# Side-chain changes in a minibinder against a Strongyloidea CG-1 domain-containing protein

Target sequence, possibly a single domain of the protein: VVCDRTGIDPQDRLSKNSRKRKWLVRSIDESRFVKYEQFNIQHEYLLTDNPESQIRIRSREQNNRSTYTLTKRDLHKGKEFIETRTQITFREYTRYQTMRDKSRAPLLKQRRCFMVGNQYFNLDIYTVIPPSASSLHMDHQLIFLETYTTIPKGEPVLLPDFLTIEKVLHLRSFSRLLHCLKVGPGGR

Starting binder, 68 residues: QRFSFDDFFRMGRRRLGDGLRDEVEQLFRQFAAAPNDDDGSSPTLSSDDLAFFQRLLEPNLEERRRRQ

Structure prediction before any mutation:
Amino acid sequence: VVCDRTGIDPQDRLSKNSRKRKWLVRSIDESRFVKYEQFNIQHEYLLTDNPESQIRIRSREQNNRSTYTLTKRDLHKGKEFIETRTQITFREYTRYQTMRDKSRAPLLKQRRCFMVGNQYFNLDIYTVIPPSASSLHMDHQLIFLETYTTIPKGEPVLLPDFLTIEKVLHLRSFSRLLHCLKVGPGGR
Amino acid sequence: QRFSFDDFFRMGRRRLGDGLRDEVEQLFRQFAAAPNDDDGSSPTLSSDDLAFFQRLLEPNLEERRRRQ
């Protein structure tokens, strides 16, 4: 199944983020890009004794100013995550970094935040991804476009014309890519 | 301190005008939902996030005025 303008993956129907739409971007026309705000984002996973728990820290940097977040997710028997997010200080962030799971590579991405018409978009450009994701033989940088839309599920979303959306993508390949980002080194 | 859309719109009523209320609210709700998985509740933003929202909104408003 090819992802189209609807942005709905069948697996996303079961997600608690059902209003979230996501597309794989092949290329960006920088000359036509609208004004945007950009952040440098780093995710790191921490060691945990419980395989059903995930603990990660995030730094979000713009103009030499950073904010930091700790996220804990507890999986309840494969059904749903209970998630807590806490803003933390730089000192706490650096302390947590000493507890990093060194078997997992950090994820680094640039996030562009922008508005087109009545829609708000995030464009994530990955600069460091887990090695397992690179096995998908992408001939371009890993780039995702996402939105939290008010458009009814199943209805198409008007996409920015300065982005070329990947037109030929097997559902299995897309699902494997998302899995690599969630589960492998640096998953979501 | 946290700000609702009504707080934000009241603060900028003269600049925004009543004609843009629904469109700006739609953008506000989308922006606020990104970190919190909006389920239809009335979201709020911190002072810093509100300033960020305004920085994103300003070019969008300029483009709308240019088209009119």

The site on this CG-1 domain-containing protein consists mainly of β-strands and their adjoining loops. The binder's second helix lies against target Asn118, Gln119, Tyr120 and Tyr148, and its third against target Glu37, Phe39, Cys113 and Met115. All structures and outcomes here are computed, not measured, and real binding may differ. Each round alters the working design, meaning the best binder so far, and is judged against it.

## Round 1: p.Arg55Gln

If p.Arg55Gln is tested, it is expected to come out far behind the working design. Binder Arg55, in the third helix, forms a salt bridge with target Glu37 and a hydrogen bond with target Gln62. Glutamine is shorter and uncharged, so it cannot supply the salt bridge, which may be why the variant finds no reliable placement on the target. Arg55 stays.

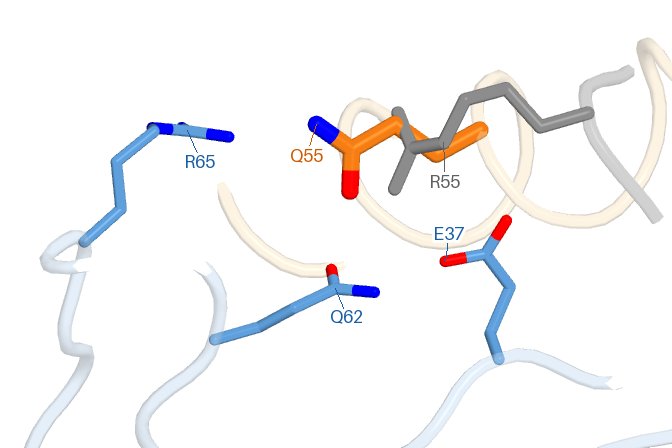
Binder p.Arg55Gln near target Glu37, Gln62 and Arg65, with the old side chain gray, the new one orange and target residues blue. Throughout, dashed lines are the polar contacts of just the one model drawn; the discussion ignores those that don't recur across predictions.

## Round 2: p.Ala33Arg

Computationally, the binder carrying p.Ala33Arg binds much less favorably than the working design. Binder Ala33, in the second helix, rests against target Tyr148. Arginine adds length and positive charge, but the resulting complex is too uncertain to show what goes amiss. The change is set aside.

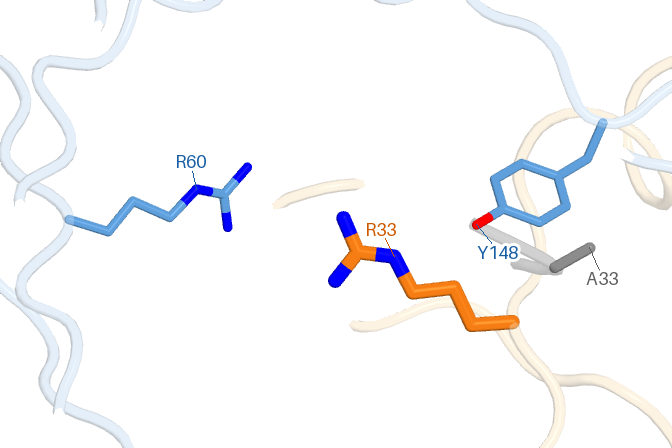
Binder p.Ala33Arg, overlaid on the earlier pose, with target Arg60 and Tyr148.

## Round 3: p.Glu23Gln + p.Arg29Glu + p.Asp39Glu

For the p.Glu23Gln + p.Arg29Glu + p.Asp39Glu variant, predicted binding is far worse. In the binder's second helix, Glu23 touches target Asn118 and Arg29 sits near the similarly charged target Arg19; binder Asp39, in a loop, has no lasting contact. Reversing the charge at position 29 might be expected to relieve repulsion, yet no dependable complex emerges. The loss cannot be assigned to any single change, and none is kept.

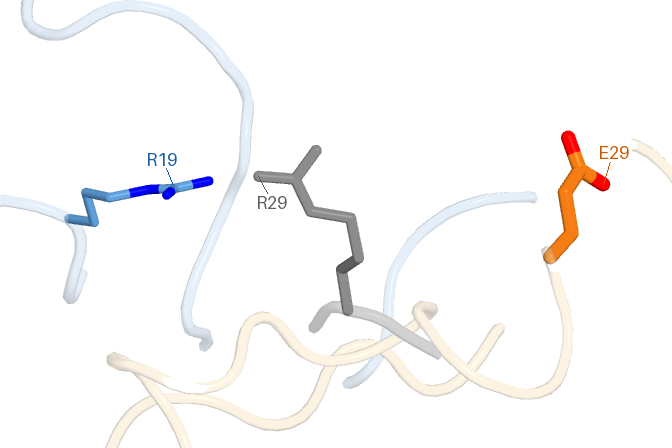
Binder p.Arg29Glu, overlaid on the earlier pose, with target Arg19.

## Round 4: p.Gln30Thr

With p.Gln30Thr, the binder is likely much poorer than the working design. Binder Gln30 reaches from the second helix to hydrogen-bond with the backbone of target Asn118 and Tyr120, while lying against target Gln119 and Tyr148. Threonine is polar but probably too short to make those bonds, and its branching suits a helix less well. The variant has no settled position on the target, so Gln30 remains.

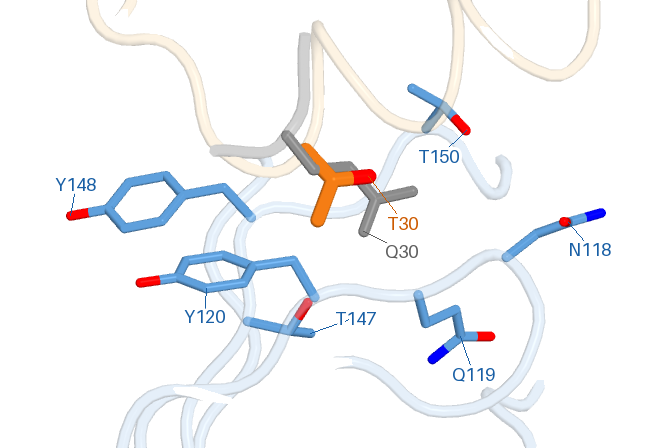
Binder p.Gln30Thr, overlaid on the earlier pose, with target Asn118, Gln119, Tyr120 and Tyr148.

## Round 5: p.Asn60His

The p.Asn60His variant, modelled in complex with the target, seems no different as a binder. Like asparagine, histidine at this third-helix position touches target Met115 and hydrogen-bonds to the backbone of target Gly117, and its ring adds contact with target Val116 and Gly117. However, binder Arg64 loses its hydrogen bonds to target Gly117 and Asn118, and binder Gln26 replaces Glu23 against that asparagine. Gains and losses may cancel, and the working design is unchanged.

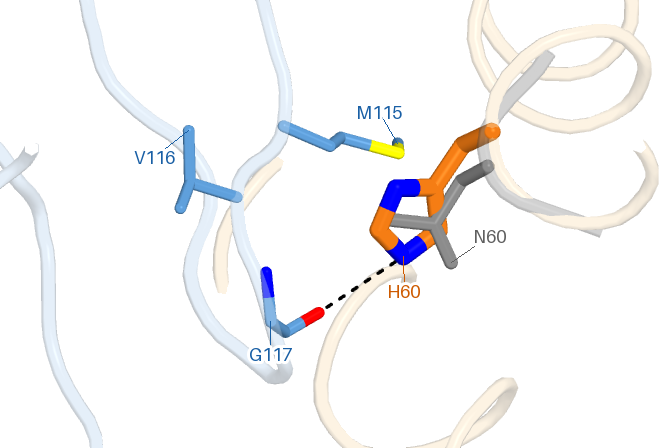
Binder p.Asn60His with target Met115, Val116 and Gly117.

## Round 6: p.Ala33Arg + p.Asp39Glu + p.Asn60His

If p.Ala33Arg + p.Asp39Glu + p.Asn60His is tested, the prediction is that it should come out ahead of the working design. Binder Arg33 keeps alanine's contact with target Tyr148, and binder Glu39 forms no persistent contact. Binder His60 again covers target Met115, Val116 and Gly117, while binder Arg64 again loses its hydrogen bonds. Alone, p.Ala33Arg is very unfavorable and p.Asn60His neutral, so the gain appears to depend on context in a way the contacts do not explain. All three changes are carried forward.

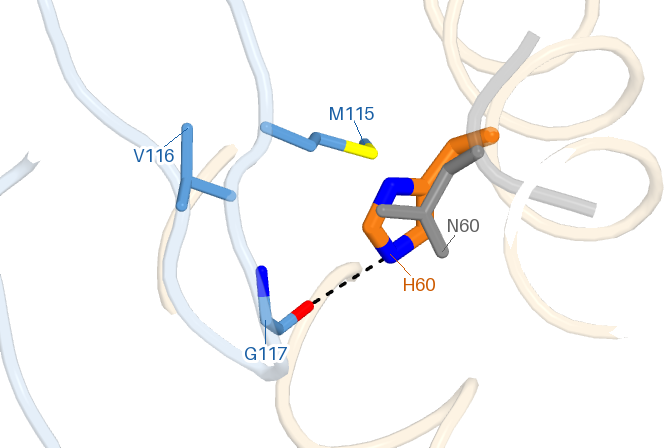
Binder p.Asn60His in the combined variant, with target Met115, Val116 and Gly117.

## Round 7: p.Leu56Ile

Computationally, p.Leu56Ile makes binding far less favorable. Binder Leu56, in the third helix, nestles among target Glu37, Cys113, Met115 and Tyr120. Isoleucine is equally large and hydrophobic but branches closer to the backbone. The variant cannot be placed with confidence, suggesting that this patch is sensitive to shape as well as hydrophobicity. Leu56 is retained.

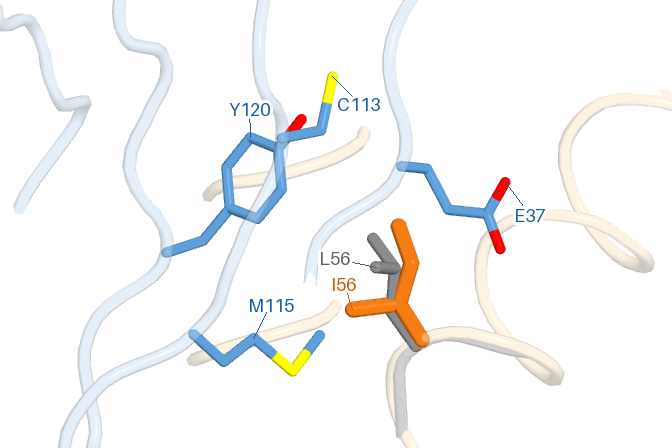
Binder p.Leu56Ile, overlaid on the earlier pose, with target Glu37, Cys113, Met115 and Tyr120.

## Round 8: p.Pro35Val

For the p.Pro35Val variant, the modelled interface binds better. Binder Pro35, near the end of the second helix, makes no regular contact, and valine only grazes target Arg58 and Arg60. Nearby, binder Asp37 comes to rest against target Arg85. The benefit may therefore be indirect, with the removal of proline's rigid ring letting the following loop settle onto the target. Val35 joins the working design.

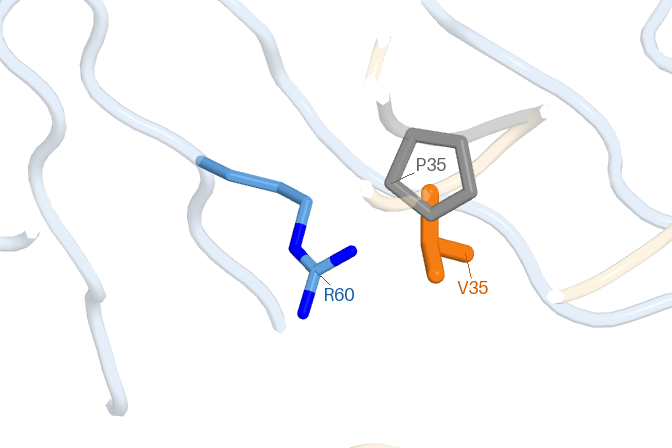
Binder p.Pro35Val with target Arg60.

## Round 9: p.Gln26Pro + p.Phe31Tyr + p.Phe52Gln

With p.Gln26Pro + p.Phe31Tyr + p.Phe52Gln, the binder is likely on par with the working design. Binder position 26 only skims the target before and after, and Tyr31 meets target Tyr120 as phenylalanine does. In the third helix, Phe52 lies against target Glu37, Phe39 and Cys113; glutamine gives up Cys113 but adds hydrogen bonds to target Glu37 and Gln62. Binder Leu56 loses contact with target Tyr120. The combination is tolerated, though opposing effects could be hidden within it, and it is not adopted.

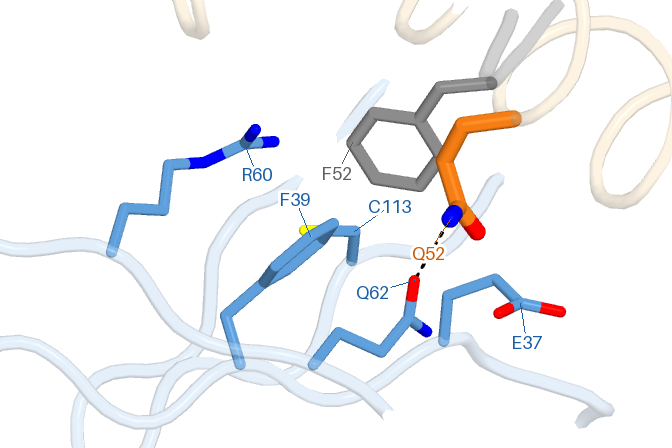
Binder p.Phe52Gln with target Glu37, Phe39, Gln62 and Cys113.

## Round 10: p.Leu27Phe + p.Asp49Glu + p.Phe53His

The p.Leu27Phe + p.Asp49Glu + p.Phe53His variant, modelled with the target, appears to be a much weaker binder. Binder Leu27 and Phe53 converge on target Met115 from different helices, with Leu27 also touching target Asn118 and Gln119. Binder Asp49 forms a salt bridge with target Arg60. Extra bulk at 27, a longer acid at 49 or a more polar ring at 53 could each disturb the fit, but no credible complex is available to separate them. All three are discarded.

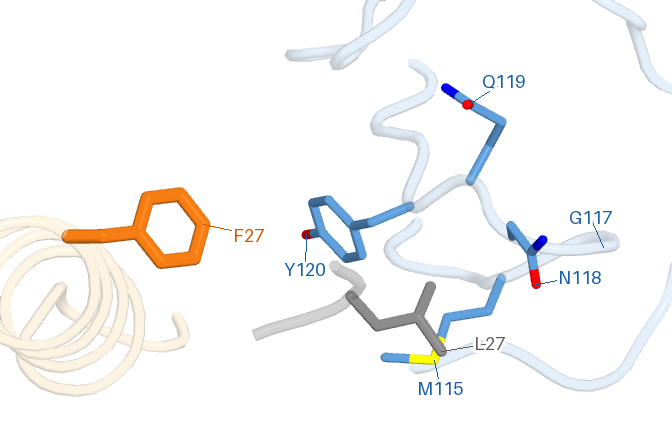
Binder p.Leu27Phe, overlaid on the earlier pose, with target Met115, Asn118 and Gln119.

## Round 11: p.Arg33Val

If p.Arg33Val is tested, it is predicted to fall well behind the working design. Both arginine and valine touch target Tyr148, so the contacts do not account for the large loss. Valine's poor helix-forming tendency might contribute. Because arginine itself fares badly in round 2, its advantage here does not imply a general need for positive charge. Arg33 stays.

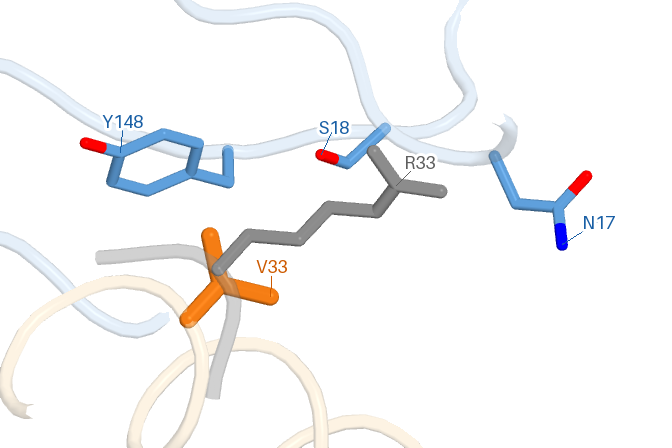
Binder p.Arg33Val with target Asn17, Ser18 and Tyr148.

## Round 12: p.Phe52Val

Computationally, the binder carrying p.Phe52Val compares favorably with the working design. Valine preserves the contact with target Glu37 and Phe39 but no longer reaches target Cys113, and binder Leu56 parts from target Tyr120. The lost contacts do not explain the gain, although a compact side chain may let the third helix seat more comfortably. Together with the glutamine in round 9, this suggests that position 52 needs no aromatic ring. Val52 is carried forward.

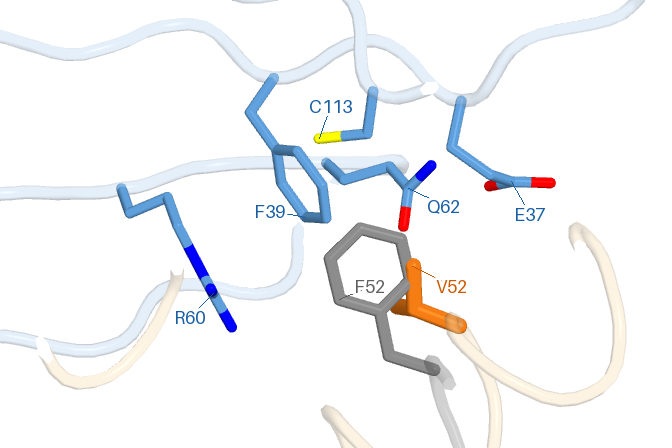
Binder p.Phe52Val with target Glu37, Phe39 and Cys113.

## Round 13: p.Asn36Gln

For the p.Asn36Gln variant, computed binding is essentially unaltered. Binder Asn36, at the end of the second helix, hydrogen-bonds to target Arg85 through its backbone, whereas Gln36 only brushes that residue. Neither the bond nor the exact length of the amide side chain seems decisive. Asn36 is kept.

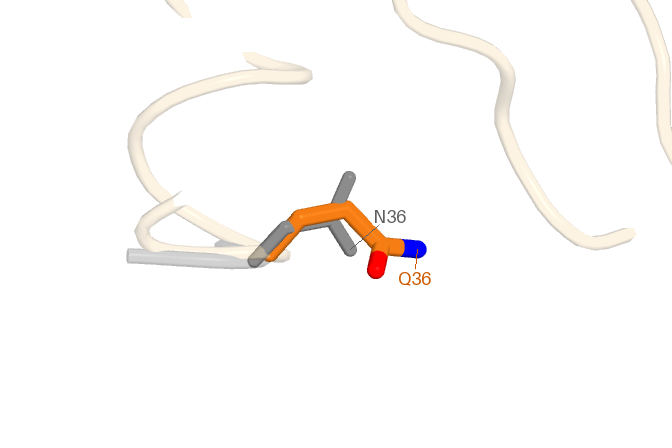
Binder p.Asn36Gln, with no target residue near enough to be drawn.

## Round 14: p.Glu23Gln

With p.Glu23Gln, the binder is likely a match for the working design. Removing the charge leaves position 23 in lighter contact with target Asn118. Binder Arg64 regains a hydrogen bond to that residue, while binder Asp48 loses a salt bridge with target Arg65. The charge thus looks dispensable in this background, which hints that the other changes matter more in round 3. The working design keeps Glu23.

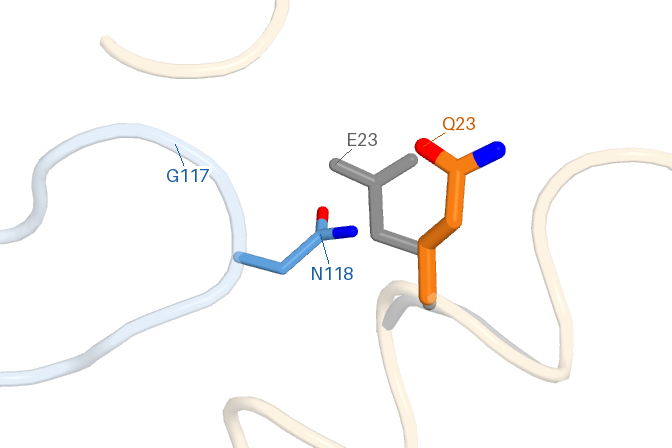
Binder p.Glu23Gln with target Gly117 and Asn118.

## Round 15: p.Gln30Val

The p.Gln30Val variant, modelled in complex, is seemingly a far weaker binder. Binder Gln30 hydrogen-bonds to target Gln119 and to the backbone of target Asn118 and Tyr120; valine makes none of these bonds and merely leans on target Tyr148. Binder Asn36 and Asp37 also lose their backbone hydrogen bonds to target Arg85, and Asp37 its salt bridge with target Lys20. As with threonine, a short, branched residue apparently cannot replace a long amide, and Gln30 stays.

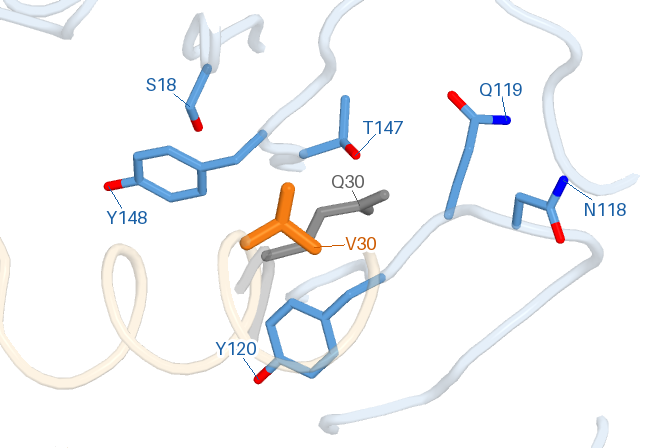
Binder p.Gln30Val with target Asn118, Gln119, Tyr120 and Tyr148.

## Round 16: p.Arg55Tyr

If p.Arg55Tyr is tested, it is expected to trail the working design by a wide margin. Tyrosine offers bulk and a hydroxyl group, but cannot reproduce binder Arg55's salt bridge with target Glu37, and the variant's placement is unresolved. Two uncharged replacements have now fared badly, pointing to arginine's charge and flexible reach as the likely requirement. Arg55 is retained.

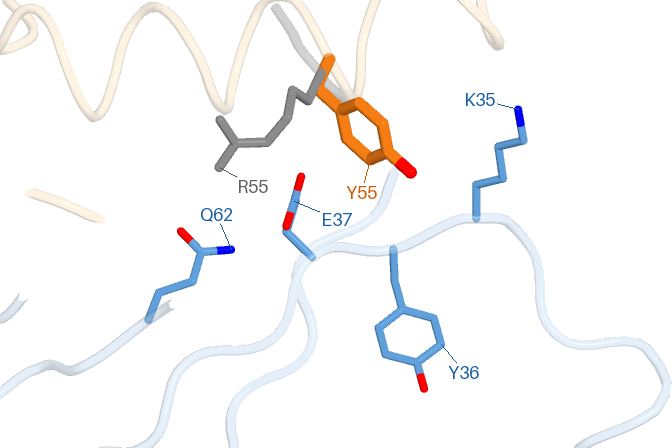
Binder p.Arg55Tyr, overlaid on the earlier pose, with target Glu37 and Gln62.

## Round 17: p.Gln26Ser

Computationally, the binder carrying p.Gln26Ser binds comparably to the working design. Binder Gln26 has only glancing contact with target Thr150, and serine has similarly faint contact with target Asn118. Binder Asp37 loses its backbone hydrogen bond to target Arg85, and binder Asp48 its salt bridge with target Arg65, without evident cost. Position 26 appears peripheral, and the change is not kept.

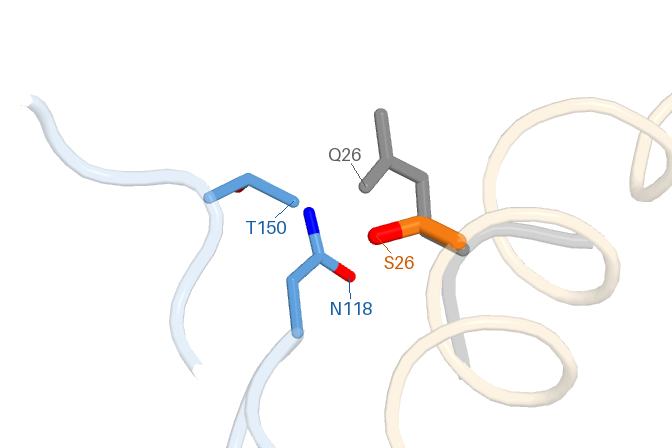
Binder p.Gln26Ser with target Asn118 and Thr150.

## The final design and the target's preferences

The best design overall, from round 12, carries p.Ala33Arg + p.Pro35Val + p.Asp39Glu + p.Phe52Val + p.Asn60His. It is predicted to bind far better than the starting design, with a confidently modelled interface.

Final binder: QRFSFDDFFRMGRRRLGDGLRDEVEQLFRQFARAVNDDEGSSPTLSSDDLAVFQRLLEPHLEERRRRQ

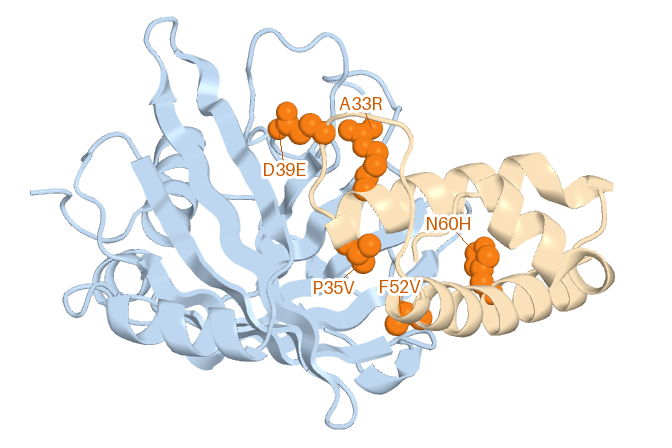
The whole final complex, with the target pale blue, the binder pale orange and side chains that differ from the start as orange spheres.

The predictions favor a binder anchored by Gln30, whose long amide reaches the target backbone at Asn118 and Tyr120, and by Arg55, which pairs with target Glu37 and Gln62. They also favor hydrophobic cover over target Met115, with leucine at binder position 56. Binder Leu27 and Phe53 complete that cover, though neither is varied alone.

Around this core, the models prefer valine to phenylalanine at binder position 52 and to proline at 35, while Arg33, Glu39 and His60 are supported as a group. Binder Asp37, Asp48 and Asp49 complement the target's basic Lys20, Arg85, Arg65 and Arg60, although the Asp48 bridge seems expendable. Binder positions 23, 26 and 36 tolerate the polar replacements tried. The predictions argue against short, branched residues at 30, valine at 33, uncharged residues at 55 and isoleucine at 56.